A nanobody against a DUF2187 family protein from Lysinibacillus

The starting design is a nanobody modelled with its long CDR3 loop lying across a helix and neighbouring strands of the target, a DUF2187 family protein from Lysinibacillus. All structures and binding effects described here are computed, not measured.

Target sequence: MKKSTRVAKEGDIVAFTRSNFSCEGVVITVRSETVMVELQFEYAEMLGLTNNLTVVNHKNYRILRKSSLSLRDRVS

Starting nanobody: QVQLVESGGGSVQAGGSLRLSCAASGRVSSRSPMAWFRQAPGKERENVAVIRGSGGSTYYAESVKGRFTISRDNAKNTVYLQMNSLKPEDTAVYYCAALVQVPIDDTPPILRPYWGQGTQVTVSS

Predicted complex (target, then binder):
């Protein structure tokens, strides 16, 4: 099984697929079936995505790094 | 690992031309999207042009469409920006960027952004 055994939390770094590439981004919102993920601006600009926010189903990502602190602390 | 080295910047009079080069190191492949961005004094960095994959689609900012051409030479692992009909408004530091697949432990490669150090372009009236 290649997927994480838990649902991601805000601030986690997750990997998921867009445009046939494995991309990474930061979880900013957790919903019952999905997470909202923020990508670095380069991904949206260079892959032709609408913006740097994307929604990923819980079964379609894996956690690369778990947040040990609040999202604010990780981003600073 | 990954290095992007820009060259070809300089000073030119309005109406002139310059050709920028971005030489990429090893891990950058023909599948890696590459782009030029620029930052003028007092402005935010903006995307100028993108080339996606080997011979893939291109994108141009509206302000440069018809004047600038992005191209790629896979044999030299180099991306170019041909800038024609230059205007004073094109004055900026130009940056090369690439999205490169890199391995992380035992996982499939992850696409990550890399930047060059920039090259100055100055267009005088």
């Amino acid at each position: 099984m290649k997927k994480s055994t838990r649902v991601a939390k805000e601030g986690d770094i997750v990997a998921f697929t867009r445009s046939n590439f494995s991309c990474e981004g930061v979880v900013i919102t957790v919903r019952s079936e999905t997470v909202m993920v923020e990508l670095q601006f380069e991904y949206a600009e260079m892959l032709g995505l609408t913006n740097n926010l994307t929604v990923v189903n819980h079964k379609n990502y894996r956690i690369l790094r778990k947040s040990s602190l609040s999202l604010r602390d990780r981003v600073s | 690992q990954v290095q992007l080295v820009e060259s070809g910047g300089g000073s030119v009079q309005a109406g002139g031309s310059l050709r920028l080069s971005c030489a990429a190191s090893g891990r950058v492949s023909s599948r890696s999207p590459m782009a030029w961005f620029r930052q003028a004094p007092g402005k935010e960095r903006e995307n100028v042009a993108v080339i996606r994959g080997s011979g893939g689609s291109t994108y141009y900012a509206e302000s440069v469409k018809g004047r600038f051409t992005i191209s790629r030479d896979n044999a030299k692992n180099t991306v170019y920006l041909q800038m024609n009909s230059l205007k004073p408004e094109d004055t900026a530091v130009y940056y090369c960027a690439a999205l490169v697949q890199v391995p992380i432990d035992d996982t499939p490669p992850i696409l990550r952004p890399y930047w060059g150090q920039g090259t100055q372009v100055t267009v005088s009236s």

Numbering runs sequentially along each chain and follows no antibody scheme. The binder's Ala35, Phe37, Val50, Ala97 and Leu99 gather around Met46 on the target helix, while Arg52 hydrogen-bonds to that residue's backbone. Further along CDR3, Thr107 and Ile110 to Arg112 meet the target strands carrying Phe21 to Glu24 and Arg62 to Leu64. This design is the initial baseline, and each variant is built on and compared with the baseline of the moment.

The CDR3 variant p.Thr107Asp + p.Arg112Phe + p.Pro113Lys is predicted to impair binding severely. It has no reliable pose. Arg112 can no longer pair with target Glu24, and lysine replaces a proline that rested against target Gln40, Glu42 and Tyr43. Either could matter, as could the new aspartate.

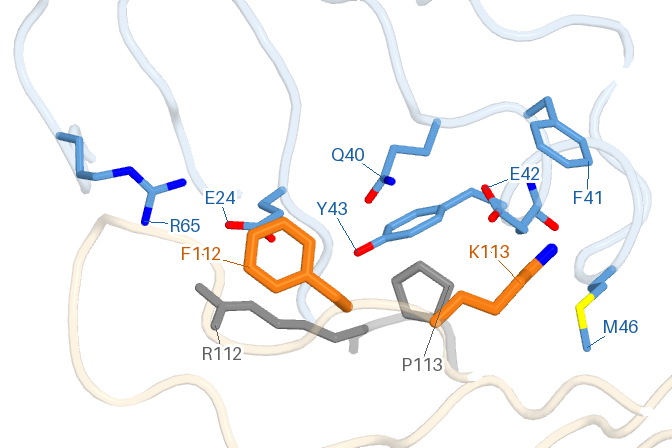
The variant p.Arg112Phe + p.Pro113Lys laid onto the baseline pose near target Glu24, Glu42 and Tyr43, with old side chains gray, new ones orange and target residues blue. In every panel, a dashed line is a polar contact in that particular model; the description keeps to bonds found in a majority of the models.

With p.Thr107Tyr, predicted affinity increases. Both side chains lie against target Arg62, but an aromatic ring probably offers the long, flat-ended arginine more surface than threonine does. This variant becomes the baseline.

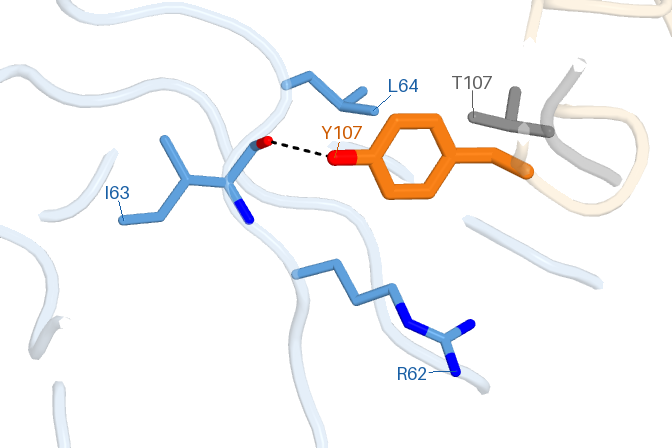
The p.Thr107Tyr site beside target Arg62, Ile63 and Leu64.

In CDR1, p.Met34Phe leaves predicted binding essentially unchanged. Either residue only grazes target Met46, so the ring seems to have little to gain. The baseline keeps methionine.

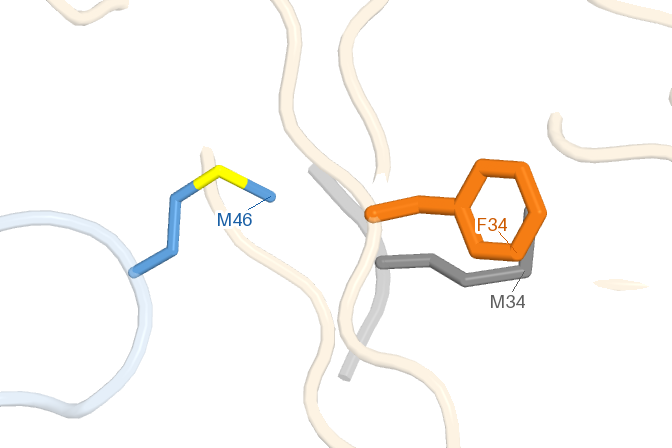
The p.Met34Phe site with target Met46.

Predicted binding is far weaker for p.Tyr107Arg + p.Ile110Met + p.Leu111Glu, and no dependable complex emerges. In the baseline, Ile110 lies along target Ser22 to Glu24, and Leu111 touches target Phe21 and Leu47. A carboxylate between those nonpolar groups is a plausible cause, although the substitutions are not separated.

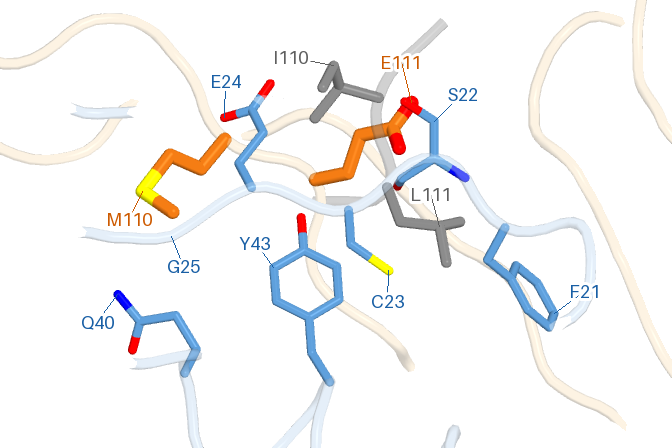
Substitutions p.Ile110Met and p.Leu111Glu near target Phe21 to Glu24 and Tyr43.

The combination p.Pro108Ser + p.Leu111Ser + p.Pro113Leu is predicted to be advantageous. Ser108, replacing a proline that skimmed target Ser22, hydrogen-bonds through its backbone to target Arg62. Ser111 gives up leucine's nonpolar contacts but keeps the backbone hydrogen bonds to target Ser22 and Tyr43, and adds a side-chain bond to the Ser22 backbone. Leu113 only brushes the helix, where proline lay against target Tyr43.

Salt bridges also appear from binder Arg45 to target Glu42 and from binder Asp105 to target Arg62. Removing two prolines may let the loop resettle, but no single substitution can be credited. All three enter the baseline.

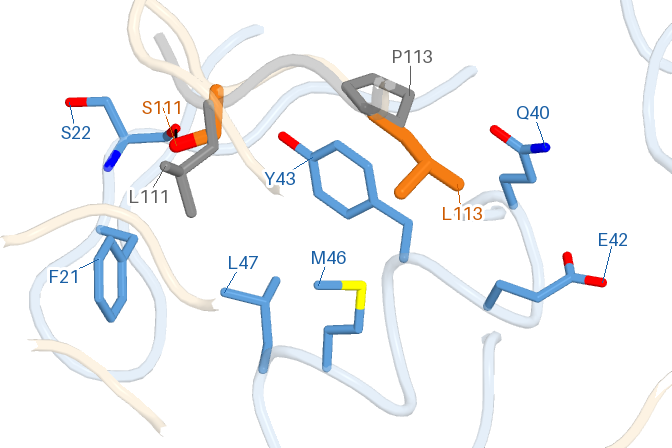
Substitutions p.Leu111Ser and p.Pro113Leu with target Phe21, Ser22, Glu42, Tyr43 and Leu47.

For p.Asp105Arg + p.Ser108Glu + p.Ser111Leu, predicted affinity increases. The restored Leu111 nestles among target Phe21, Tyr43 and Leu47 with its backbone bonds intact. Glu108 trades the bond to target Arg62 for contact and a hydrogen bond with target Ser22. Elsewhere, binder Arg31 engages target Asn20 and Phe21, and Tyr107 reaches target Leu64. Together these gains apparently outweigh the salt bridge lost at position 105, where arginine finds no lasting partner. This becomes the new baseline.

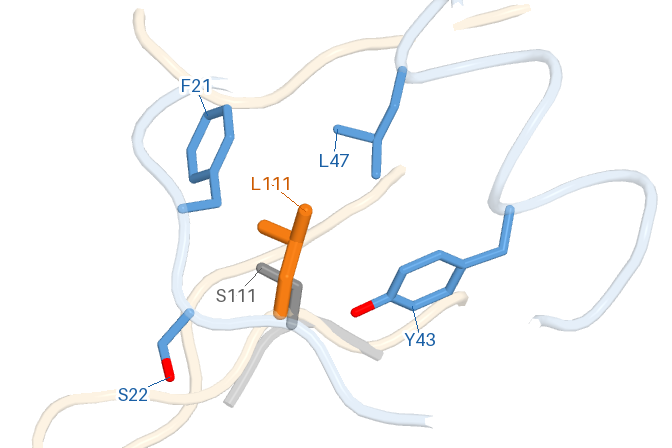
The p.Ser111Leu site among target Phe21, Ser22, Tyr43 and Leu47.

The variant p.Leu99Val + p.Ile110Leu + p.Leu113Ser is predicted to be highly damaging, and its placement is uncertain. Leu99 spans target Tyr43, Met46 and Leu47, which the shorter valine may fail to do. Ile110, against target Ser22 and Glu24, changes shape at the same time, so the cause remains open.

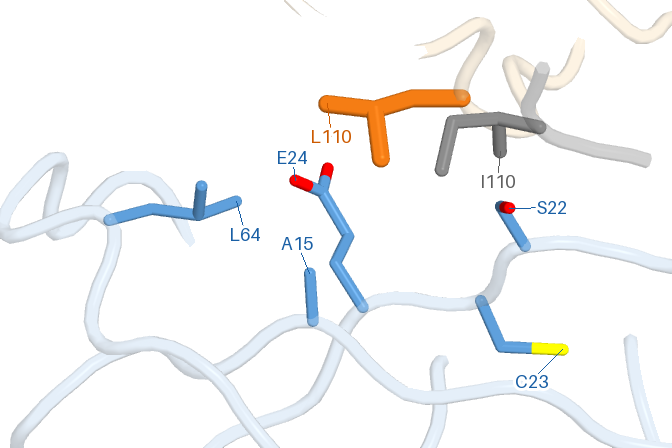
The p.Ile110Leu site near target Ser22, Glu24 and Leu64.

By contrast with the baseline, p.Arg31Gln + p.Tyr107Arg + p.Pro109Leu shows no appreciable change in predicted affinity. Gln31 loses the hydrogen bond to target Asn20, Arg107 keeps none of tyrosine's hold on target Arg62 to Leu64, and Glu108 leaves target Ser22. Leu109, like proline, hardly reaches Ser22. The contacts do not explain why these losses cost so little, and the baseline stands.

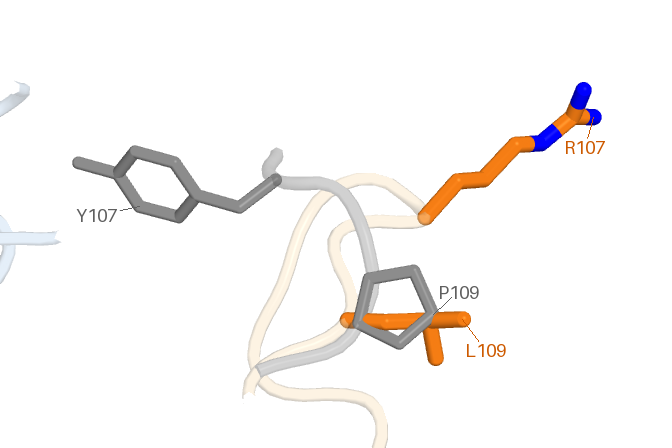
Substitutions p.Tyr107Arg and p.Pro109Leu, with the old binder laid onto the new pose and no target residue close enough to draw.

The substitution p.Met34Ser is predicted to be tolerated, without benefit. Serine stays at the fringe of target Met46, while binder Pro33 gains contact with that residue and Arg31 loses its contacts. Since both smaller and larger residues are neutral, position 34 seems to contribute little to recognition. Methionine is retained.

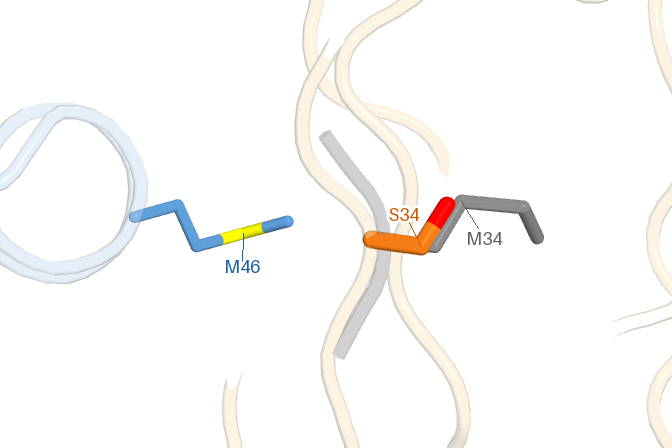
The p.Met34Ser site near target Met46, with the old binder laid onto the new pose.

Predicted affinity decreases sharply with p.Arg52Gln + p.Ala97Leu + p.Gln101Val. In CDR2, Arg52 bonds to the backbone of target Glu45 and Met46, a suitable place for a positive group because carbonyls are exposed at the end of a helix. Glutamine keeps only the Met46 bond. Val101 loses glutamine's contact with target Phe21, and binder Arg31 and Glu108 lose hydrogen bonds. Leu97 adds target Glu42 to its Met46 contact, but its bulk may crowd the helix.

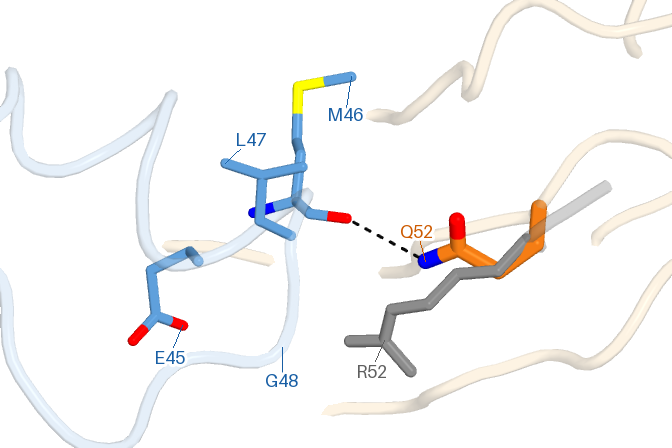
The p.Arg52Gln site beside target Glu45 to Gly48.

Combining p.Arg31Asn + p.Tyr107Met + p.Ile110Tyr is predicted to impair binding greatly, leaving no trustworthy pose. Positions 31 and 107 have already changed together without predicted cost, though to other residues. Suspicion therefore leans toward the bulky tyrosine at 110, where isoleucine fits against target Ser22 and Glu24.

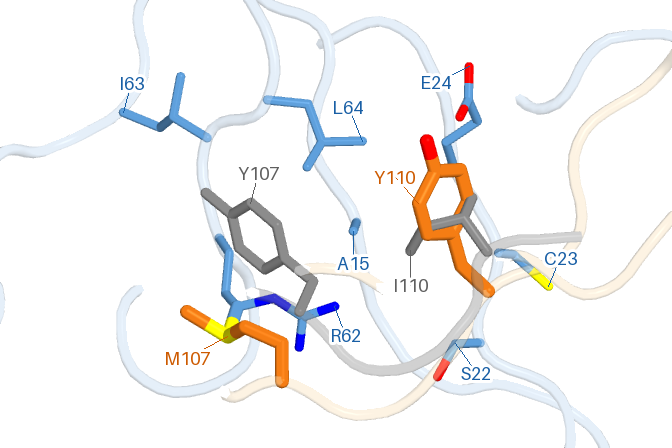
Substitutions p.Tyr107Met and p.Ile110Tyr near target Ser22 to Glu24 and Arg62 to Leu64.

With p.Arg52Glu + p.Leu99Tyr + p.Leu111Gly, predicted binding is much weaker, and the complex cannot be placed with confidence. Glutamate cannot donate arginine's hydrogen bonds to the target helix. Both leucines that touch target Tyr43 and Leu47 are also replaced, one by a larger ring and the other by a residue with no side chain.

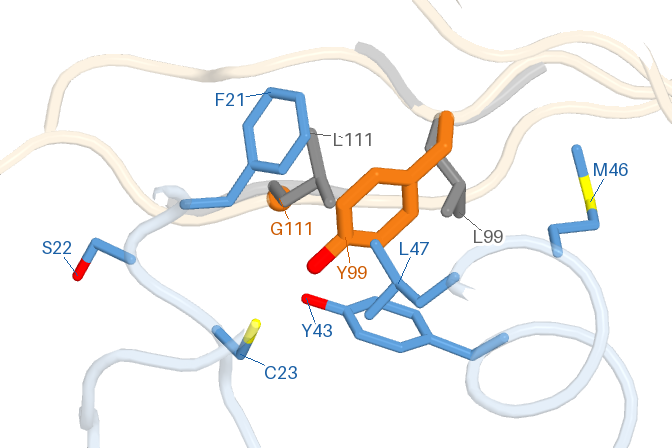
The variant p.Leu99Tyr + p.Leu111Gly laid onto the baseline pose near target Phe21, Tyr43, Met46 and Leu47.

At the same positions, p.Arg52Met + p.Leu99Gly + p.Leu111Ile brings a large decrease in predicted affinity. Again no pose is convincing. Methionine cannot replace arginine's bonds, glycine probably leaves a gap beside target Met46, and isoleucine branches next to a backbone that pairs with target Ser22. Their separate effects are unknown.

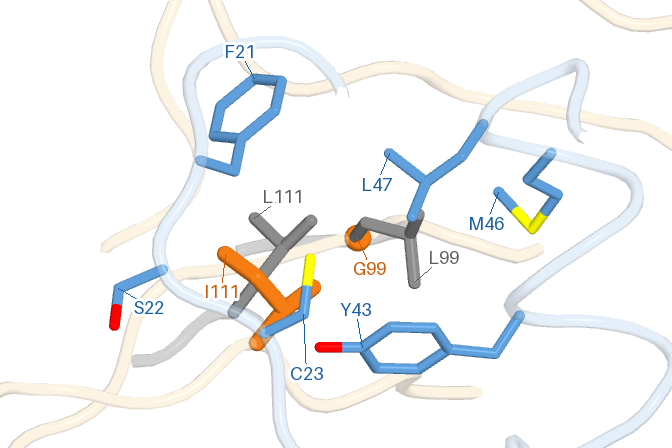
The variant p.Leu99Gly + p.Leu111Ile laid onto the baseline pose near target Phe21, Ser22, Tyr43 and Met46.

On its own, p.Leu111Gln is predicted to be severely damaging. The modelled complex loses its defined arrangement, and here one substitution is responsible. Glutamine would push a polar amide among target Phe21, Tyr43 and Leu47. Serine was accommodated in an earlier baseline, perhaps because it is short enough to bond to the target Ser22 backbone without entering this nonpolar patch.

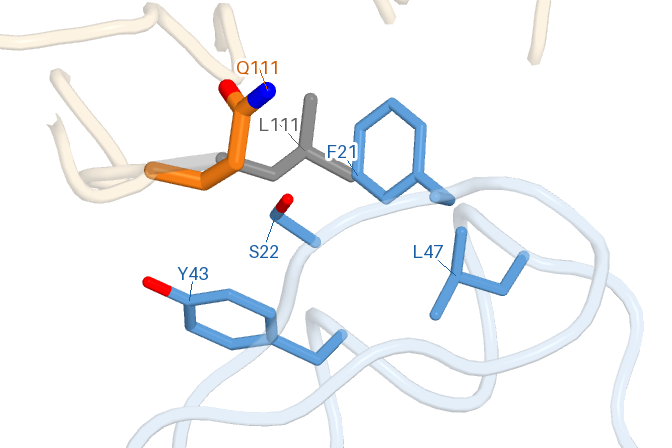
The p.Leu111Gln site with target Phe21, Ser22, Tyr43 and Leu47.

The variant p.Ala35Arg + p.Asp106Asn + p.Arg112Ser is predicted to bind far more weakly and yields no credible pose. Asp106 has no steady partner to lose. Likelier causes are the long, charged arginine where CDR1's small Ala35 meets target Met46, and the removal of the salt bridge from Arg112 to target Glu24.

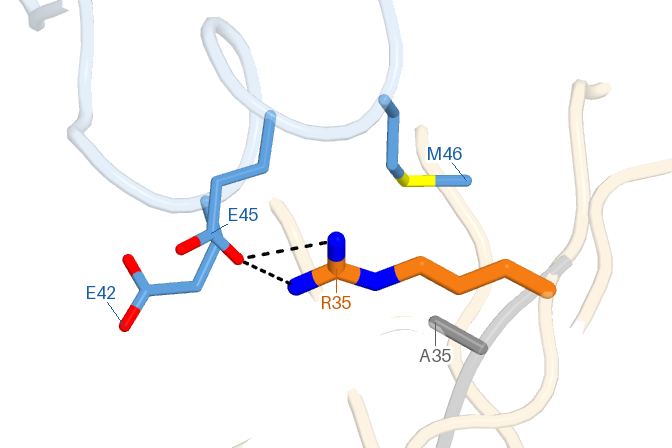
The p.Ala35Arg site near target Glu42, Glu45 and Met46.

For p.Leu99Phe + p.Leu111Phe + p.Arg112Gln, predicted affinity decreases steeply, with no settled binding mode. Phenylalanine preserves nonpolar character, but two rigid rings may overfill the space the leucines share around target Tyr43 and Leu47. The simultaneous loss of the charge facing target Glu24 prevents a firm assignment.

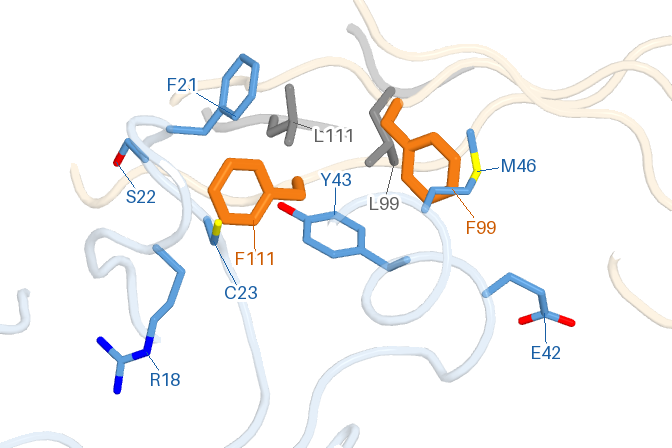
The variant p.Leu99Phe + p.Leu111Phe laid onto the baseline pose near target Phe21, Tyr43 and Met46.

The set p.Arg52Leu + p.Glu108Met + p.Arg112Tyr is predicted to impair binding substantially. Leu52 merely skims target Met46, Met108 touches target Ser22 without a hydrogen bond, and Tyr112 lies against target Glu24 and Arg74 without a salt bridge. Binder Arg31 also disengages. Surface contact appears a poor replacement for these polar interactions taken together.

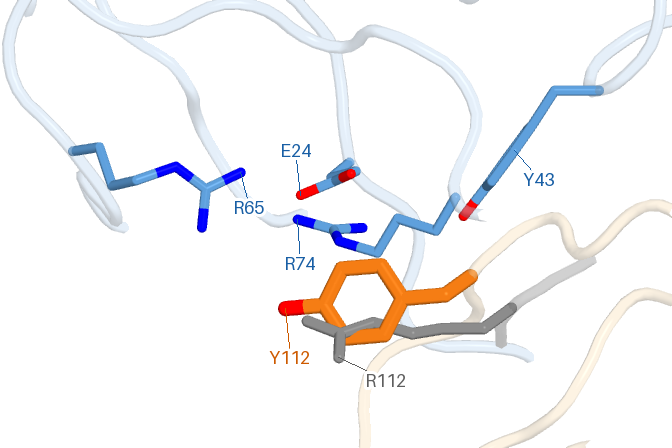
The p.Arg112Tyr site with target Glu24, Tyr43, Arg65 and Arg74.

Predicted binding is weaker with p.Ile110Leu alone. Leucine still meets target Ser22 but loses Glu24, and neighbouring Arg112 no longer rests against Glu24 either. A new contact from Leu113 to target Glu42 does not compensate. Because the two residues are isomers, shape is the likely explanation. The decrease is smaller than in the earlier triple containing this substitution, suggesting that its companions added to that loss.

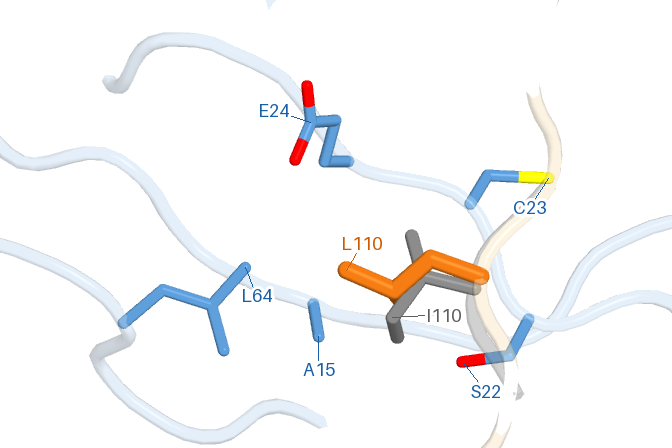
The p.Ile110Leu site alongside target Ser22, Cys23, Glu24 and Leu64.

With p.Asp106Ser + p.Tyr107Thr + p.Leu113Pro, predicted affinity decreases greatly. Position 106 remains unengaged. Thr107 touches target Arg62 but lacks tyrosine's contact with Leu64 and hydrogen bond to the Ile63 backbone. Pro113 sits more closely against target Gln40, Glu42 and Tyr43, and binder Trp115 gains a hydrogen bond to Glu42, yet Arg45 loses its salt bridge there. Undoing two earlier substitutions together seems to cost more than these new contacts return.

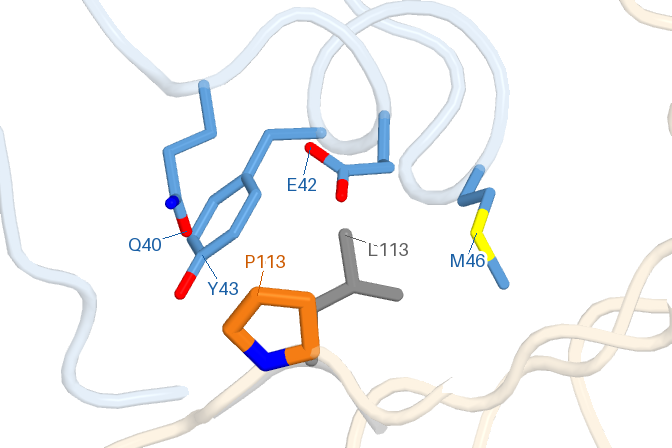
The p.Leu113Pro site against target Gln40, Glu42, Tyr43 and Met46.

The best design is therefore the standing baseline, which differs from the start by p.Asp105Arg + p.Thr107Tyr + p.Pro108Glu + p.Pro113Leu. Its predicted binding is far stronger, and its interface is modelled with confidence.

Final nanobody: QVQLVESGGGSVQAGGSLRLSCAASGRVSSRSPMAWFRQAPGKERENVAVIRGSGGSTYYAESVKGRFTISRDNAKNTVYLQMNSLKPEDTAVYYCAALVQVPIRDYEPILRLYWGQGTQVTVSS

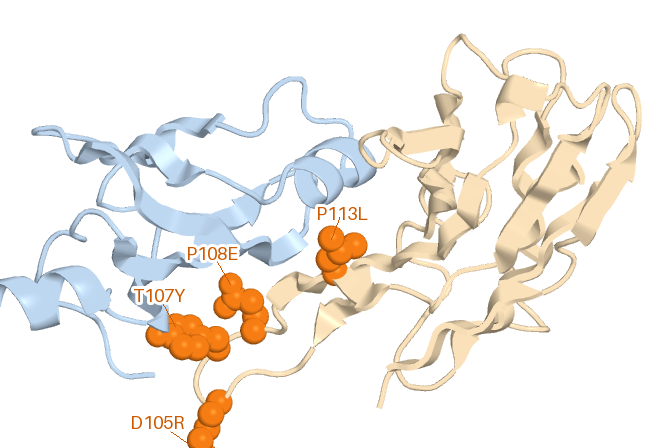
The whole final complex, with the target pale blue, the binder pale orange and side chains that differ from the start as orange spheres.

Against this target, the predictions favor a closely fitted nonpolar centre. Binder Leu99 and Leu111 cover target Phe21, Tyr43, Met46 and Leu47, with small Ala35 and Ala97 beside Met46. The backbone of residue 111 bonds to target Ser22 and Tyr43, and isoleucine suits position 110 better than leucine. Around this centre, the favored design has arginines at 52 for the end of the target helix, at 112 for Glu24 and at 45 for Glu42. Tyrosine is preferred to threonine at 107, facing target Arg62, although it is not indispensable. Glu108 and Leu113 belong to favorable combinations, while position 34 is permissive.

The clearest thing to avoid is a long polar side chain such as glutamine at 111. Resizing Leu99, enlarging the two alanines and replacing Arg52 or Arg112 also accompany large predicted losses, though that evidence comes only from combined substitutions.